Scientist: What does the binder cover on CyaY, the iron donor protein from Alphaproteobacteria?

Colleague: Mostly one face of its β-sheet, plus the loops at the sheet's edge and a short stretch of helix. That surface mixes an exposed tryptophan, polar side chains, open backbone and a few charged groups. The binder is a 90-residue minibinder. Its first two helices and the loop joining them make the contacts, while the third helix sits behind.

Scientist: Here are the two chains.

Target: MHISKRAEIEINKIFDWCEENDFDDVDIHGQELVLNNAKGTYQINYHGVTQQIWVSTPVTGAHHFEYMDGDWVSTRDKDKRLWALIEDELSL

Starting binder: NNEEESNEEDEEEEILLILAIEESIDWVKGMVSAKGTEEAVEYRLEDLKEIYDFYKKYAEPFDNEYIKELLEKFEELISKVEEQLEELKQ

Co-folded model of the target and the binder:
Amino acid sequence: MHISKRAEIEINKIFDWCEENDFDDVDIHGQELVLNNAKGTYQINYHGVTQQIWVSTPVTGAHHFEYMDGDWVSTRDKDKRLWALIEDELSL
Amino acid sequence: NNEEESNEEDEEEEILLILAIEESIDWVKGMVSAKGTEEAVEYRLEDLKEIYDFYKKYAEPFDNEYIKELLEKFEELISKVEEQLEELKQ
Repeated sequence: MHISKRAEIEINKIFDWCEENDFDDVDIHGQELVLNNAKGTYQINYHGVTQQIWVSTPVTGAHHFEYMDGDWVSTRDKDKRLWALIEDELSL
Repeated sequence: NNEEESNEEDEEEEILLILAIEESIDWVKGMVSAKGTEEAVEYRLEDLKEIYDFYKKYAEPFDNEYIKELLEKFEELISKVEEQLEELKQ
């Protein structure tokens, strides 16, 4: 499967998760997801040249994730995973 | 044939760099309008400056007028994020 398609699927999964958890200010357009809540603005994009998912959050700033062995792993911290970040910052 | 292949590789690298900078410009435009804490905006700025320095270094051999325009736009957008940070500090 092409990496851009994997990223699109992943970003759509995040969008579905947000809707399932009653986030009411989330939009998706192409390979970009934007969510606003009381903490601020989250931005999740696929960057085609680097083949990475880039995440900006109002709490921790900026993160880059690459696809490695079936998971999206931070380029700066190999123990940090995309979904762990999402669930940590958006769960109550 | 080797010279043509080498020129094609340089053109490929130049095109990929252009696409990368254009994608990063779109990314930064989102950040200019993105709310966040002072700490988060500081981390966003550190990331953007690192990306900018990377692109500036890789652009040096091409002497490309369009790449220079893209880098100027990117730097301008970084300045808007810096303004956001200064407002948060007040």

How are the mutants judged?

Colleague: Structures and binding changes alike come from a structure prediction model's view of the interface; nothing is measured in the lab. Each mutant is compared with the running best, which at first is the starting binder.

Scientist: First, M31W with Y43I. M31 is on the binder's helix 1 and Y43 on helix 2, both only grazing the target. Does the pair leave binding unchanged?

Colleague: No, predicted binding goes down, so the starting binder stays. W31 now rests on the target's S56 and I43 on G61, but W27 loses its backbone hydrogen bond to Q43, K35 loses one of its backbone bonds to T41, and R44 loses its side chain's bond to T41's backbone. Perhaps the bulky tryptophan disturbs its neighbours, though the pair can't be separated.

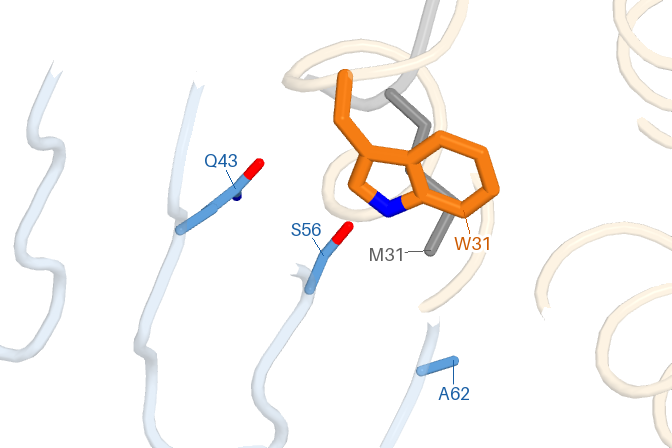
M31W on the binder, near Q43, S56 and A62 of the target, with the old side chain gray, the new one orange and the target's residues blue. Throughout, dashed lines are the polar contacts of just the one model drawn; the text follows the consensus of the predictions, so the two can differ.

Scientist: Next, D47E, on helix 2. D47 touches the target's A62 and H64, hydrogen-bonds to H64 and forms a salt bridge with R76. Is the mutant better or worse than the running best?

Colleague: Far worse, by prediction, and it is dropped. The model no longer places the binder confidently, so no new contacts can be read. Glutamate keeps the negative charge but is longer, so the likely problem is fit: charge alone doesn't seem to be enough here.

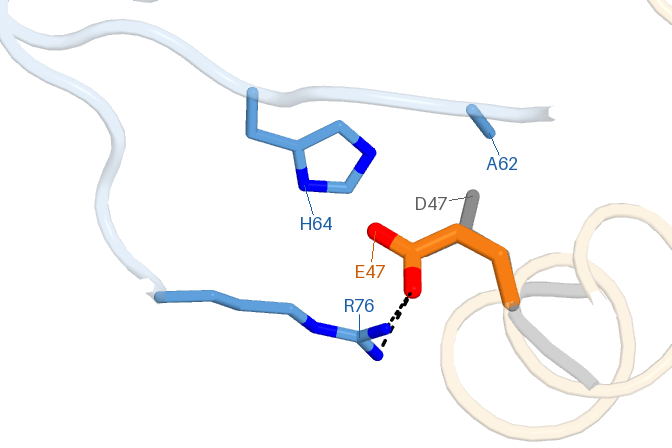
D47E on the binder, with A62, H64 and R76 of the target.

Scientist: Now D10L, early in helix 1 and away from the target. Does it favour or disfavour binding?

Colleague: It does neither: predicted binding is about the same, and the substitution isn't kept. Neither side chain reaches the target. W27's backbone bond to Q43 disappears, with no visible cost.

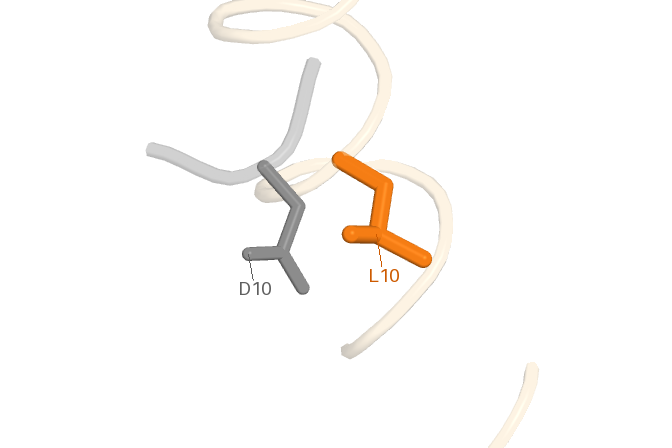
D10L, with the old binder laid onto the new pose and no target residue close enough to be drawn.

Scientist: And Q84N, on helix 3, also away from the interface? Has binding improved over the running best?

Colleague: Yes, predicted binding has improved, and Q84N is carried forward. Neither the glutamine nor the asparagine has a lasting contact with the target, so the contacts don't explain the gain.

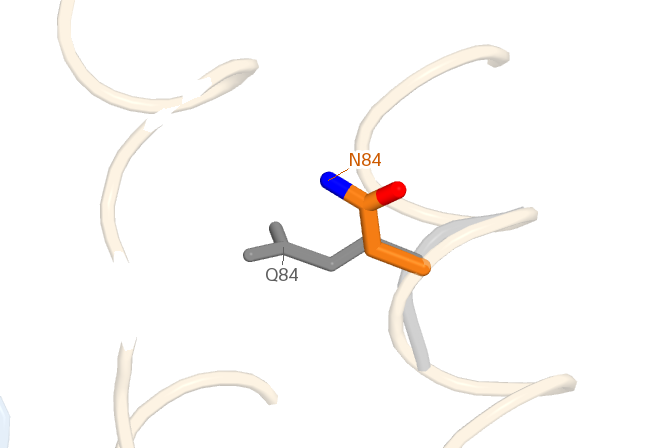
Q84N on the binder's third helix, with no target residue close enough to be drawn.

Scientist: Take W27F with R44V. W27, on helix 1, lies over Q43, N45, W54, V55 and S56. R44, on helix 2, hydrogen-bonds through its side chain to S56 and to the backbone of T41 and T57, and rests on G61. How would this mutant fare?

Colleague: Likely far worse than the running best, which stays as it was. The binder's placement becomes uncertain. Valine can't form the arginine's side-chain hydrogen bonds, and phenylalanine is a smaller aromatic than tryptophan; either change could contribute, and the pair doesn't say which matters more.

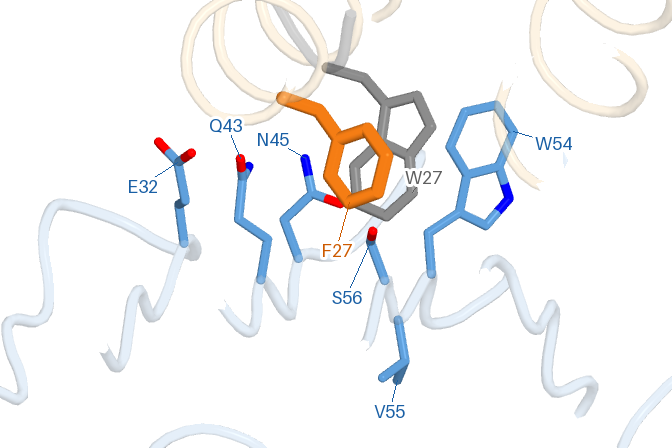
W27F on the binder, with E32, Q43, N45, W54, V55 and S56 of the target.

Scientist: What is W27Q with Y55N likely to do? Y55 is on helix 2 and only grazes the target's W54.

Colleague: Likely diminish binding greatly, so it isn't kept. Again there is no dependable pose. Glutamine gives up the broad aromatic surface that W27 lays across the strands, which is a plausible reason, though Y55N may share the blame.

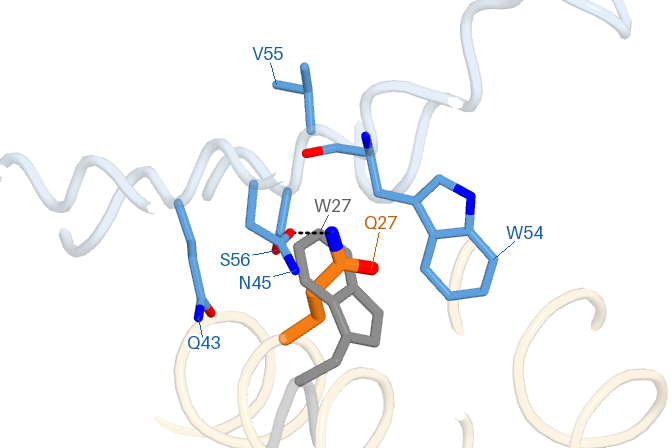
W27Q on the binder, with Q43, N45, W54, V55 and S56 of the target.

Scientist: Back to position 47 with D47N, nearly the same size but uncharged. Does that leave binding unchanged?

Colleague: No, predicted binding goes down, and by a lot; D47 stays. The model loses confidence in where the binder sits. Asparagine has no negative charge to pair with the target's R76, which probably matters.

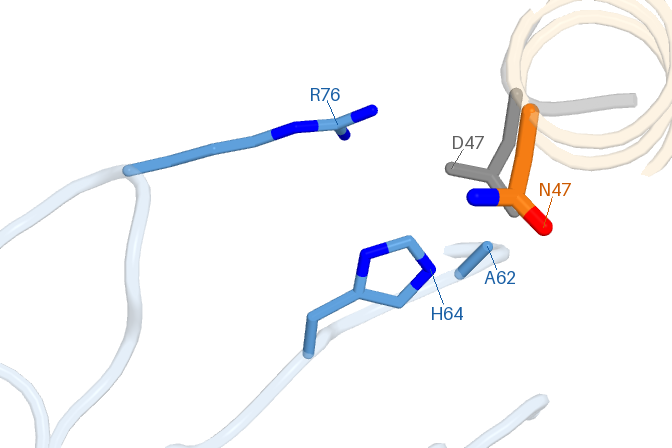
D47N on the binder, with A62, H64 and R76 of the target.

Scientist: W27F again, this time with I21L, a helix 1 residue without lasting target contact. Better or worse than the running best?

Colleague: Worse, by prediction, though not drastically, and the mutant is set aside. F27 keeps the backbone bond to Q43 and touches the same five target residues, while M31 gains a contact with S56. The listed contacts therefore don't account for the loss; the smaller ring may simply fill the site less well.

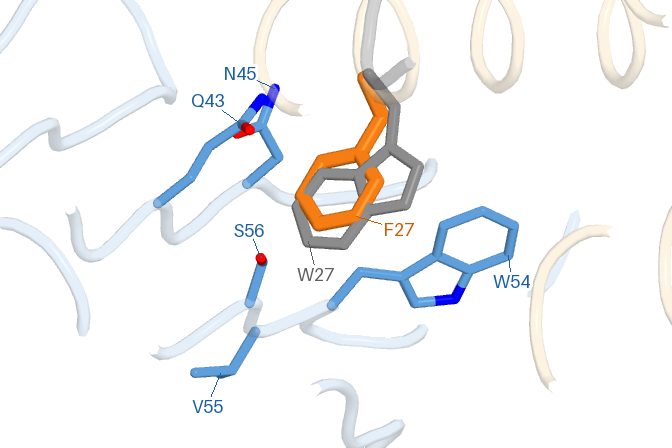
W27F on the binder, with Q43, N45, W54, V55 and S56 of the target.

Scientist: Comment on Y43S alone. In the running best, Y43 lies against the target's T60.

Colleague: It favours binding, by prediction, and joins the running best. The serine side chain hydrogen-bonds to the backbone of T60 and A62 and touches G61. A small polar side chain seems to suit this stretch of open backbone better than a large ring.

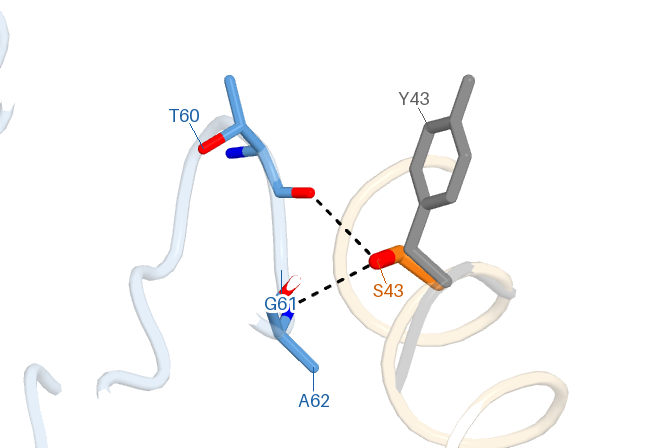
Y43S on the binder, with T60, G61 and A62 of the target.

Scientist: Then G36L, in the loop between helices 1 and 2, where the glycine just meets P58. Has binding improved?

Colleague: No, predicted binding has declined sharply, and G36 is retained. The binder's pose is no longer reliable. Leucine puts a bulky side chain where there was none, probably more than this close-fitting loop can take.

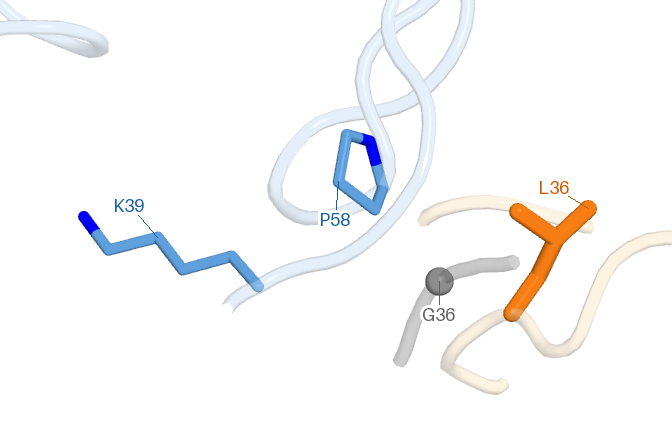
G36L in the binder's loop, with K39 and P58 of the target.

Scientist: Were the binder to carry D47N now, with S43 in place, how would it fare?

Colleague: Likely far worse than the running best, so D47 stays again. This time the contacts can be read: N47 still touches A62 and hydrogen-bonds to H64, but the salt bridge with R76 is gone. That points to the lost charge as the likely cause.

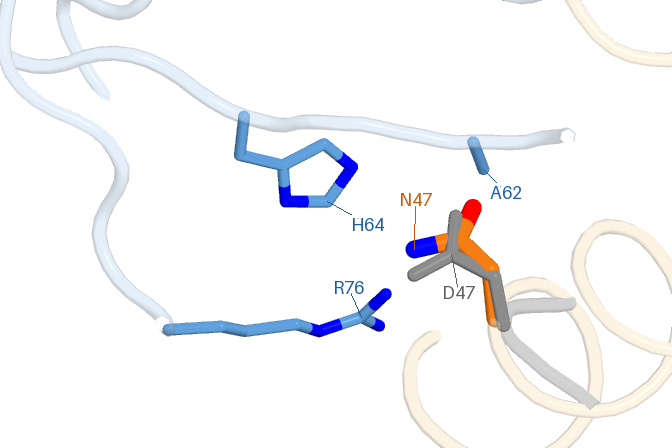
D47N on the binder carrying S43, with A62, H64 and R76 of the target.

Scientist: What is M31V with A40G likely to do? M31 has a backbone hydrogen bond to Q43, and A40, on helix 2, sits on P58 and V59.

Colleague: Likely enhance binding, and both substitutions are carried forward. V31 only brushes Q43, without the bond. G40 swaps its side-chain contacts for a backbone-to-backbone hydrogen bond with V59, and T37 now touches V59 too. Removing the alanine's methyl may allow a closer approach, but the pair shares the credit.

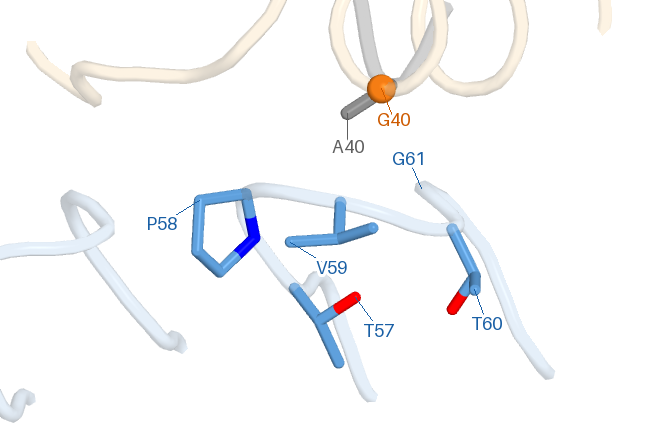
A40G on the binder, with T57, P58, V59, T60 and G61 of the target.

Scientist: R44V returns, now with L48F, at a helix 2 position with no lasting target contact. Is binding unchanged?

Colleague: No, predicted binding goes far down, and neither is kept. The pose is lost. Valine again can't replace R44's side-chain hydrogen bonds to S56 and the backbone of T41 and T57, a likely cause, although L48F could add to it.

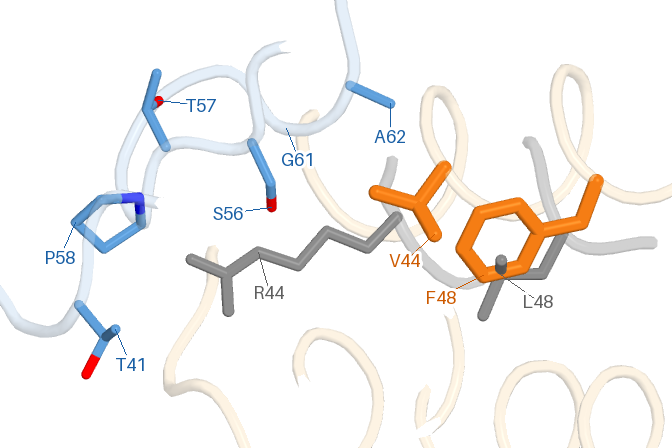
R44V and L48F on the binder, with T41, S56, T57, P58, G61 and A62 of the target.

Scientist: E23M with W27F? E23, on helix 1, touches H47, and its side chain hydrogen-bonds to the backbone of G48 and V49. Better or worse?

Colleague: Far worse, by prediction; the running best stands. M23 turns to the target's Q31 and loses those bonds, as a side chain without a charge or strong polarity would. F27 no longer touches H47, W54 or V55. K35's backbone bonds to T41 and T37's contact with V59 go too, while R44 gains one with S56.

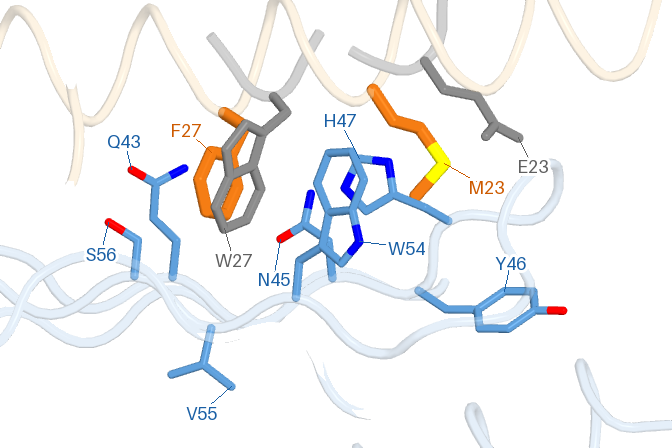
W27F and E23M on the binder, with Q43, N45, Y46, H47, W54, V55 and S56 of the target.

Scientist: Comment on K35N with D47F. K35, in the loop, pairs with T41 through its backbone.

Colleague: It strongly disfavours binding, by prediction, and is rejected. No trustworthy pose remains. Phenylalanine can neither pair with R76 nor hydrogen-bond to H64 through its side chain, a likely reason, but K35N's share is unknown.

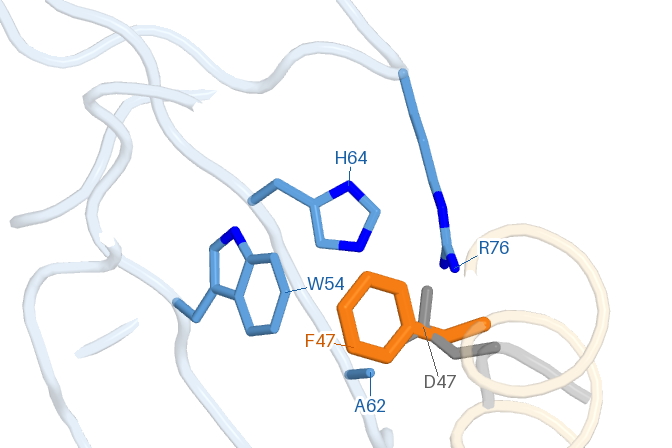
D47F on the binder, with W54, A62, H64 and R76 of the target.

Scientist: And S24T with D26H, both on helix 1? S24 grazes W54, and D26 has no lasting contact. Has binding improved?

Colleague: Yes, predicted binding has improved, and both are kept. T24 hydrogen-bonds to H47 and rests on W54; H26 hydrogen-bonds to E32 and lies against it. W27 gives up its contact with H47. Replacing an acidic side chain near the target's acidic E32 plausibly helps, but the two can't be credited separately.

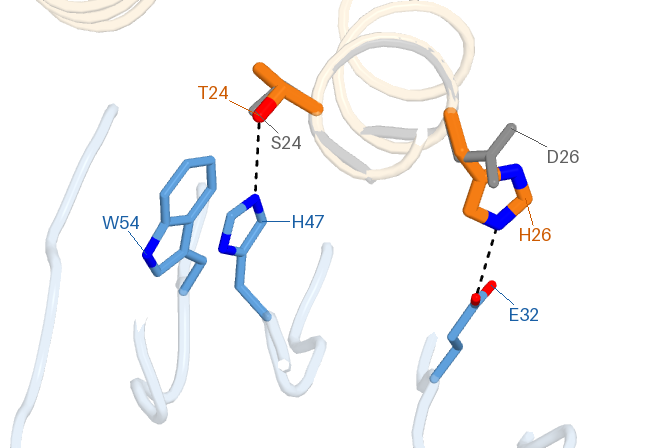
S24T and D26H on the binder, with E32, H47 and W54 of the target.

Scientist: So where does that leave the design?

Colleague: That last mutant is the overall best, predicted to bind far better than the start. It carries S24T, D26H, M31V, A40G, Y43S and Q84N.

Final binder: NNEEESNEEDEEEEILLILAIEETIHWVKGVVSAKGTEEGVESRLEDLKEIYDFYKKYAEPFDNEYIKELLEKFEELISKVEENLEELKQ

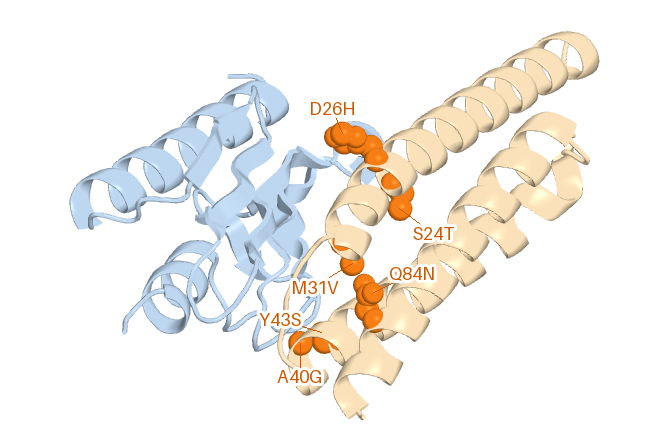
The whole final complex, with the target pale blue, the binder pale orange and the side chains that differ from the start shown as orange spheres.

Scientist: What, then, does this target want from a binder?

Colleague: The predictions favour an aspartate at 47, facing R76 and H64. Glutamate and asparagine each fail there alone, so both charge and length seem to count. They favour a tryptophan at 27 over the strands; phenylalanine and glutamine do worse, though always alongside another substitution. They also favour an arginine at 44, with the same caveat, and probably a glutamate at 23 for the backbone of G48 and V49.

Near the target's loops, small is favoured: glycine at 36, serine at 43 and, less certainly, glycine at 40. On helix 1, threonine at 24 and histidine at 26 look good as a pair beside H47, W54 and E32. What to avoid is bulk in the 36 loop, loss of the charge at 47, and greasy replacements for the polar side chains at 23 and 44. Q84N is a reminder that a predicted gain can come without any contact to explain it.